Q: What is the target, and where does the binder sit on it?

A: It is a bacterial plasmid stabilization protein. The site spans a group of strands and a neighbouring helical surface. Every structure and binding outcome here comes from computation, not experiment.

Q: The target sequence is: MYRIVLSERFQKELKKKIKQDPKLWQKVTKTLKLLSKDINHPSLRLHKLSGRNNWSVSVSKSYRIMINLDNGIIFCVKSGTHEEVY

The starting design, a 76-residue minibinder, is: SLEDKLQEQIEKVKKQLKEVDGMSKEEVIFMIQMLVKIFEDSEFDGSEVEALEAMDKEELISIAKKLAREYLEQNQ

Predicted complex (target, then binder):
């Protein structure tokens, strides 16, 4: 089980987004819990972006989270649309 | 290192616990949401924004303190 750490950037983005779309919050929390418990779950569509510690996971069709992985820790760097993450 | 970022998060929660009495209601609700849904798999299910917004600020502060203390006990 991975421990979740959120960057200040991610937290600020999340706070703003959930005011605009509370349903996004529910999707993000479900995604992060699944990521912590079963990082290889197919719905996450985990794939490497650039370098070994920089991955993308899917929250929804249009929303993704960029993460770093190391030593049982998942660090959420930023989130957004495909263009905002990639 | 990510271990350093985890320690920074622990220190942030400690700071939040010390400062929560002075936070706005909106800030306390966000603190609860993060602790319940992301940092800690707590049985407290007060994460629905509408339910939290209906609660008194004093009640929310009490919940936030409990959750923050639980997080720190688990992660220190």
């Amino acid at each position: 089980m991975y421990r979740i750490v959120l960057s200040e950037r991610f937290q600020k983005e999340l706070k703003k987004k959930i005011k605009q779309d509370p349903k996004l919050w529910q999707k993000v929390t479900k995604t992060l819990k699944l990521l912590s418990k079963d990082i290889n779950h197919p719905s996450l569509r985990l794939h490497k972006l650039s370098g070994r510690n920089n991955w993308s996971v899917s929250v929804s069709k249009s929303y993704r989270i960029m993460i770093n992985l190391d030593n049982g820790i998942i660090f959420c760097v930023k989130s957004g649309t495909h263009e905002e993450v990639y | 290192s990510l271990e350093d970022k985890l320690q920074e998060q622990i220190e942030k929660v400690k700071k939040q616990l010390k400062e929560v009495d002075g936070m706005s209601k909106e800030e306390v609700i966000f603190m609860i949401q993060m602790l319940v849904k992301i940092f800690e798999d707590s049985e407290f299910d007060g994460s629905e924004v509408e339910a939290l917004e209906a609660m008194d600020k004093e009640e929310l502060i009490s919940i936030a303190k409990k959750l923050a203390r639980e997080y720190l006990e688990q992660n220190q």

How do they meet?

A: The binder's first helix lies along the target's strands, around V5, I73 and F75. Its second helix faces the target's helices, around K15, W25 and T29. Each trial is compared with the best design so far, initially this one.

Q: Would F30D be a step backward for this binder?

A: Yes, predicted binding worsens greatly. F30, in the binder's second helix, rests against target K15 and I18. With aspartate there is no reliable bound model, probably because a short, charged side chain cannot replace a ring on that nonpolar surface. F30 stays.

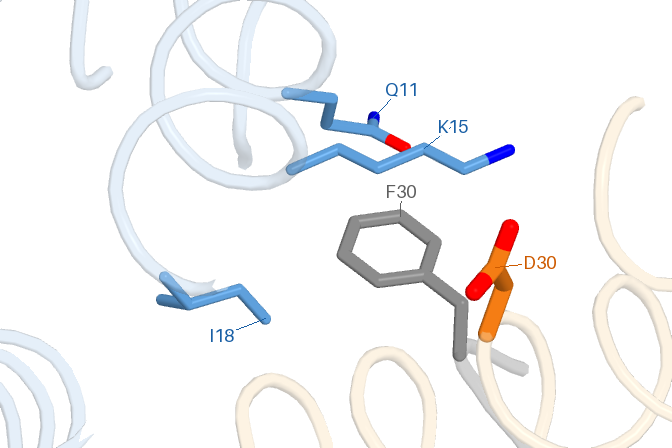
F30D laid onto the earlier design's pose, with the old side chain gray, the new one orange, and target Q11, K15 and I18 blue. Here and below, any dashes link polar atoms that lie close in one sampled model; a bond that most other predictions lack is treated as absent in the text.

Q: Is complex formation favoured or disfavoured by Q9Y?

A: Neither, in the prediction, so Q9 stays. This first-helix glutamine hydrogen-bonds to the backbone of target I4 and L6 and touches V5. Tyrosine gives up those bonds but lies against target V5 and L6, which may compensate.

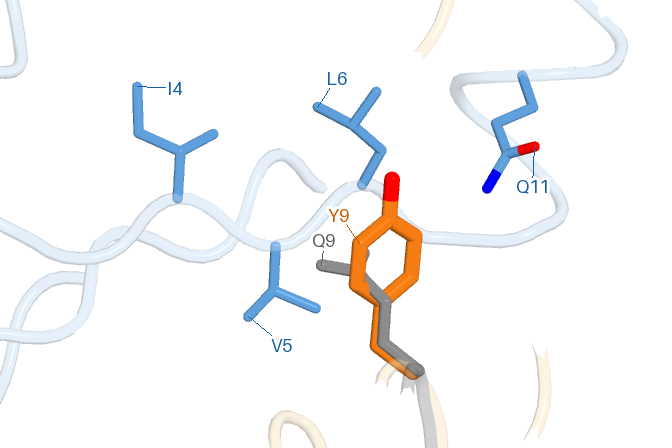
Q9Y beside target I4, V5, L6 and Q11.

Q: Does Q9F reduce the binder's affinity for the target?

A: Yes, it reduces predicted affinity and is dropped. Phenylalanine also loses the backbone bonds, keeping only the contact with target V5. Since tyrosine is tolerated, those bonds cannot be the whole explanation; the missing contact with target L6 may separate the two rings.

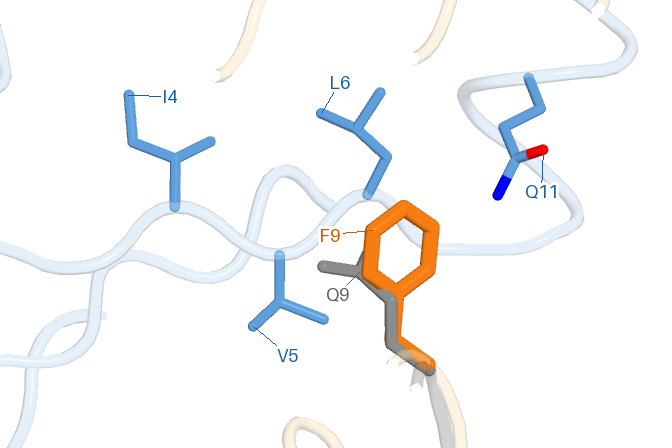
Q9F beside target I4, V5, L6 and Q11.

Q: Is binding gained or reduced with K5Y?

A: Sharply reduced, by prediction. Binder K5, in the first helix, leans on target F75, while the tyrosine variant cannot be placed with confidence. A slender, flexible chain may fit there better than a rigid ring. K5 stays.

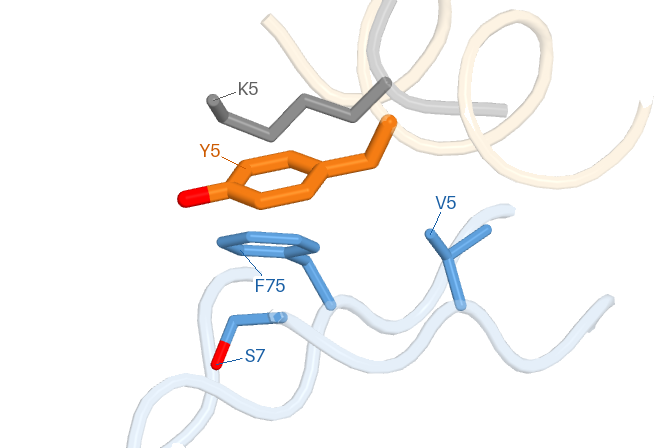
K5Y laid onto the earlier design's pose, near target V5, S7 and F75.

Q: Would you expect Q33W to destabilise the complex?

A: No, the complex is predicted to be stabilised, and Q33W is carried forward. In the binder's second helix, glutamine touches only target W25. Tryptophan reaches target L14, W25, V28 and L32 and hydrogen-bonds to T29. Its large ring plausibly fills a hydrophobic hollow between the target's helices, outweighing losses such as binder K12's bond to target Q11.

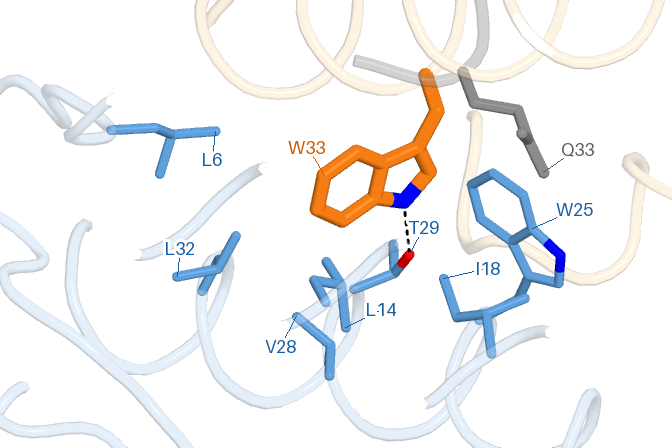
Q33W among target L14, W25, V28, T29 and L32.

Q: Does the L2E variant bind more tightly or more loosely than the best design so far?

A: More loosely, as modelled. Binder L2, at the start of the first helix, nestles against target N68, L69, D70, I73 and F75. Glutamate hydrogen-bonds to target N71 but retains only I73 from that patch, apparently a poor exchange here. L2 stays.

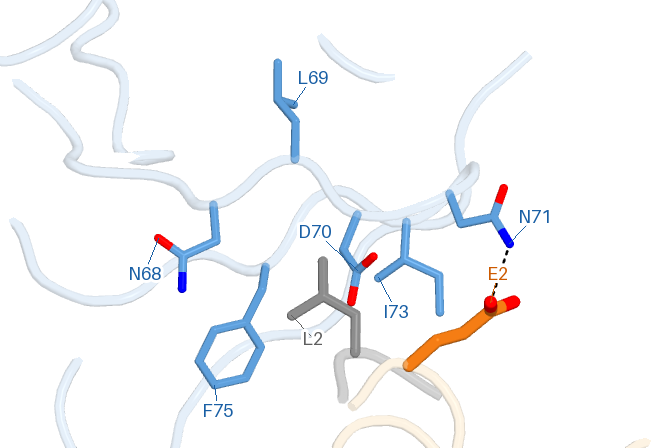
L2E near target N68, L69, D70, N71, I73 and F75.

Q: Would L6T be a step backward for this binder?

A: Yes, a large one in predicted binding, so leucine stays. From the first helix, binder L6 covers target R3, V5 and I73. Threonine yields no trustworthy arrangement, perhaps because it is too short and polar to span those strands.

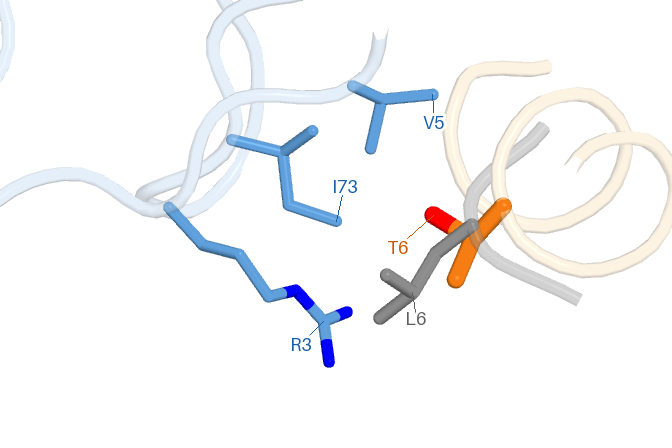
L6T near target R3, V5 and I73.

Q: Is complex formation favoured or disfavoured by K5G?

A: Disfavoured in the prediction, and it is dropped. Lysine's contact with target F75 dwindles to a graze, and binder L2 loses target N68 and L69. Glycine offers no side chain and may also loosen the helix.

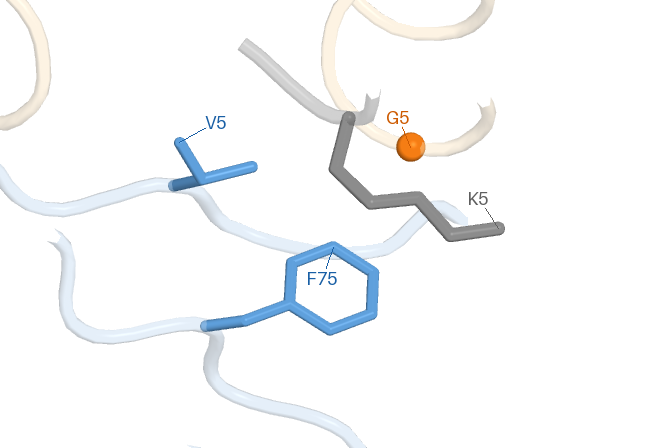
K5G beside target V5 and F75.

Q: Does L2W+L6V reduce affinity for the target?

A: Yes, computed affinity falls, and neither substitution is kept. Tryptophan touches only target N71 and I73 in place of leucine's broad patch, while valine scarcely reaches target R3, V5 and I73. One may be too bulky and the other too short, but their effects cannot be separated.

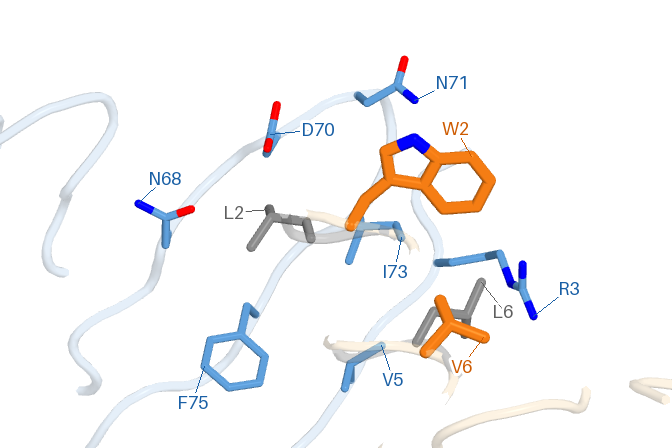
L2W+L6V near target R3, V5, N71, I73 and F75.

Q: Is binding gained or reduced with L2Y?

A: Predicted binding is greatly reduced, so L2 stays. Tyrosine may fit poorly where leucine meets target I73 and F75, but there is no dependable bound structure to show why the drop is so large.

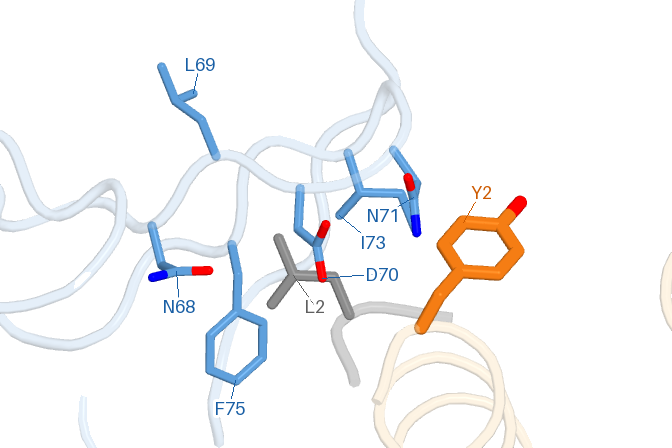
L2Y near target N68, D70, I73 and F75.

Q: Would you expect W33K to destabilise the complex?

A: Yes, severe destabilisation is predicted, and it is dropped. Binder W33 sits among target L14, W25, V28 and L32, whereas the lysine variant finds no convincing placement. Putting a charge in that hydrophobic hollow is probably costly.

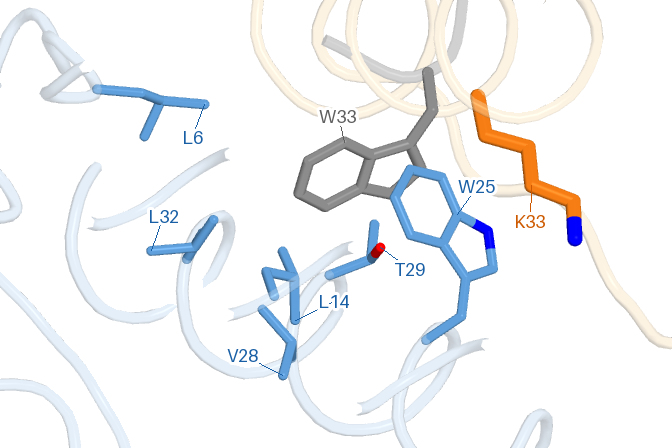
W33K among target L14, W25, V28, T29 and L32.

Q: Does the L2F variant bind more tightly or more loosely than the best design so far?

A: More loosely, by prediction, so leucine remains. Phenylalanine keeps target I73 and F75 but loses N68, L69 and D70, and binder L6 loses target V5. This suggests that shape matters here as well as hydrophobicity.

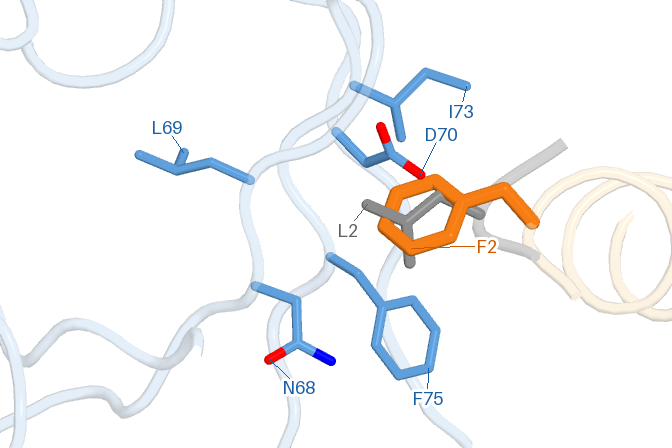
L2F near target N68, L69, D70, I73 and F75.

Q: Would G46D be a step backward?

A: Yes, modelled binding worsens, and glycine stays. G46, in a binder loop, only brushes target W25, Q26 and T29. Aspartate makes contact with target T29 and K33, so the contacts do not explain the decline. The loop may need glycine's flexibility.

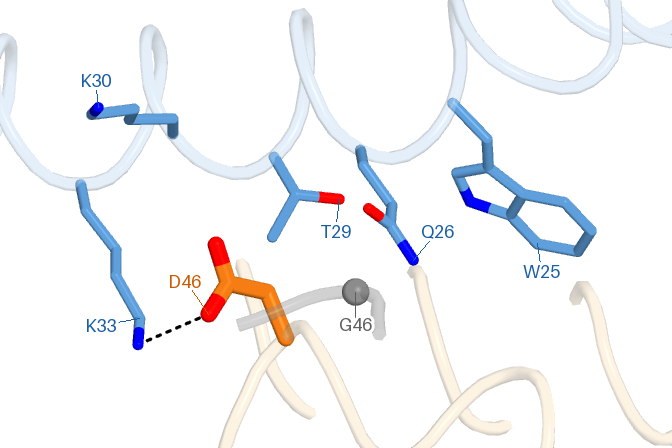
G46D near target W25, Q26, T29 and K33.

Q: Is complex formation favoured or disfavoured by K5V?

A: Strongly disfavoured in the prediction, with no credible bound model, so K5 stays. Valine is short and suits helices poorly. Together with tyrosine and glycine, it suggests that meeting target F75 takes both reach and flexibility.

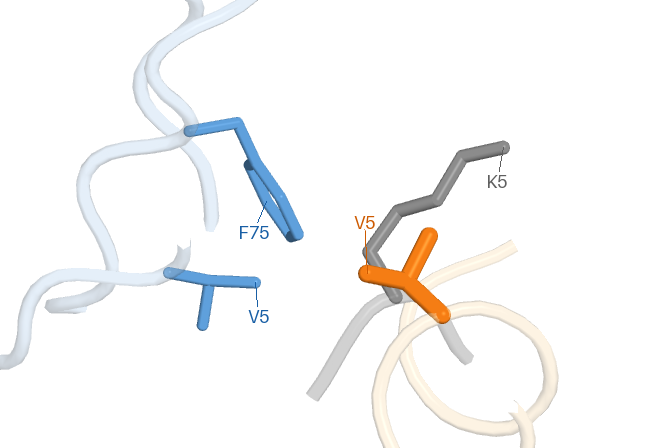
K5V beside target V5 and F75.

Q: Does K37L reduce the binder's affinity for the target?

A: No, it greatly raises predicted affinity and joins Q33W in the best design so far. In the binder's second helix, lysine touches target T29 and L32. Leucine keeps both and adds target L6, W25 and V28, probably filling the hydrophobic hollow without burying a charge. Binder W33 now lies against target I18 and W25, and binder K12 regains its bond to target Q11.

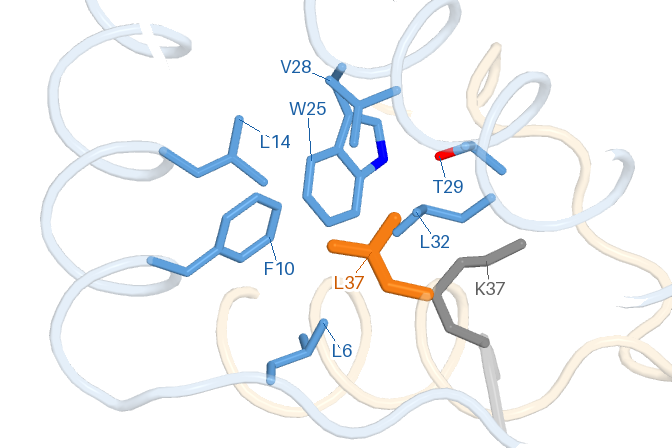
K37L among target L6, W25, V28, T29 and L32.

Q: Is binding gained or reduced with L2E+E40P?

A: Neither; predicted binding is about unchanged, and the pair is not kept. Glutamate now retains leucine's contacts with target D70, I73 and F75 and hydrogen-bonds to N68. At binder loop position 40, proline trades target M1 and K37 for K33. L2E alone is unfavourable in the earlier design, so either proline or the presence of binder L37 may cushion it.

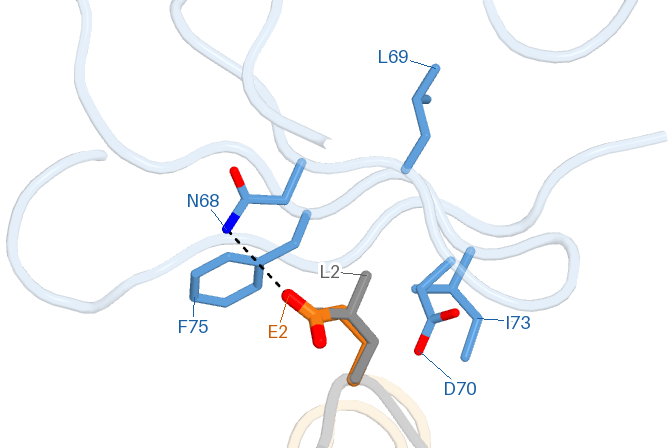
L2E near target N68, L69, D70, I73 and F75.

Q: Would you expect W33Q+F39V to destabilise the complex?

A: No, it is predicted to be stabilised, and both substitutions are carried forward. Back at position 33, glutamine loses target I18 but still touches W25 and adds a backbone hydrogen bond to it. In the binder's loop, F39 hardly reaches target K33, whereas V39 forms a backbone hydrogen bond with it, as does binder V36. With binder L37 in the hollow, tryptophan may be dispensable, though neither substitution can be credited alone.

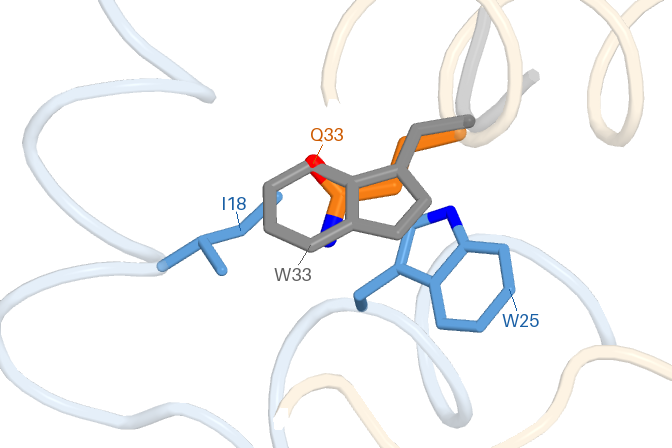
W33Q beside target I18 and W25.

Q: Does the E40K variant bind more tightly or more loosely than the best design so far?

A: Neither; it is expected to bind about as well, so E40 stays. The loop glutamate touches target M1, which lysine only skims. Tolerance of a reversed charge suggests this side chain contributes little.

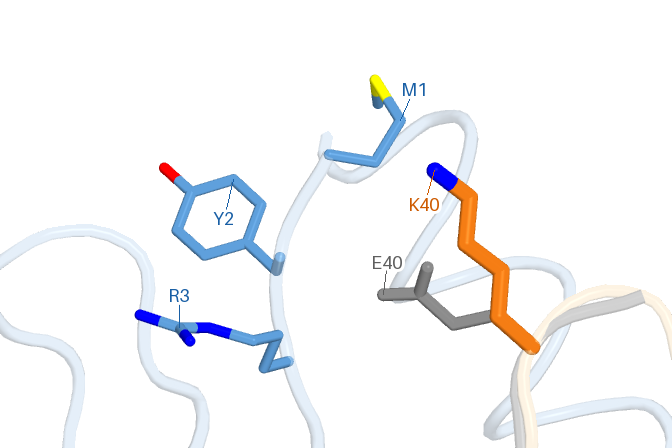
E40K near target M1, Y2 and R3.

Q: Would K12R be a step backward?

A: No, the prediction is more like standing still, and K12 stays. This first-helix lysine forms a salt bridge with target E8 and a hydrogen bond with Q11. Arginine merely grazes target L6 and Q11, so those polar links may add little, perhaps because water competes for them.

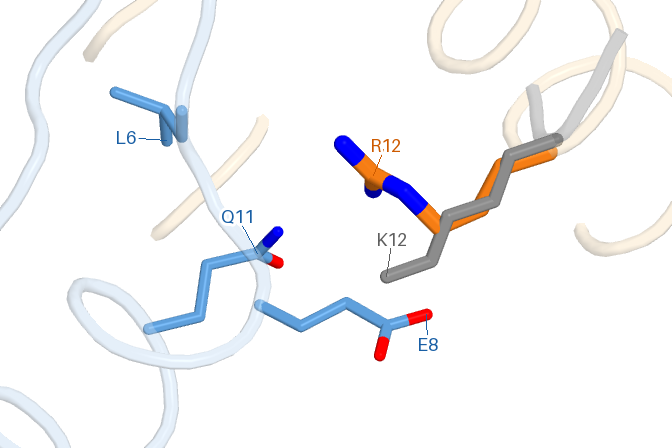
K12R near target L6, E8 and Q11.

Q: Which design is best overall?

A: The one carrying K37L+F39V, with position 33 back to its starting glutamine. Its predicted binding is far better than the start's, and its interface is modelled with confidence.

Its sequence is: SLEDKLQEQIEKVKKQLKEVDGMSKEEVIFMIQMLVLIVEDSEFDGSEVEALEAMDKEELISIAKKLAREYLEQNQ

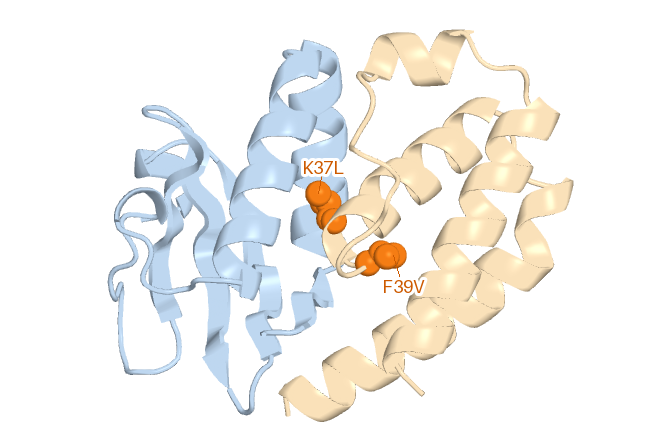
The final complex, with the target pale blue, the binder pale orange and the side chains changed by K37L+F39V as orange spheres.

Q: What does this target want from a binder?

A: The predictions favour a hydrophobic side chain in the hollow around target V28 and L32. Leucine at binder position 37 serves best; tryptophan at 33 helps while 37 is still lysine. Alongside binder L37, the pairing of Q33 and V39 is favoured, with backbone hydrogen bonds to target W25 and K33. Binder F30 supplies a ring against target K15.

Along the target's strands, the predictions favour leucines at binder positions 2 and 6, a long, flexible lysine at 5, and glutamine or tyrosine at 9. Binder positions 12 and 40 tolerate the substitutions tried. The things to avoid in the binder are aromatic rings at 2, short or ring-shaped residues at 5, threonine at 6, phenylalanine at 9, aspartate at 30 or 46, and lysine at 33. Glutamate at 2 is at best neutral, depending on the rest of the design.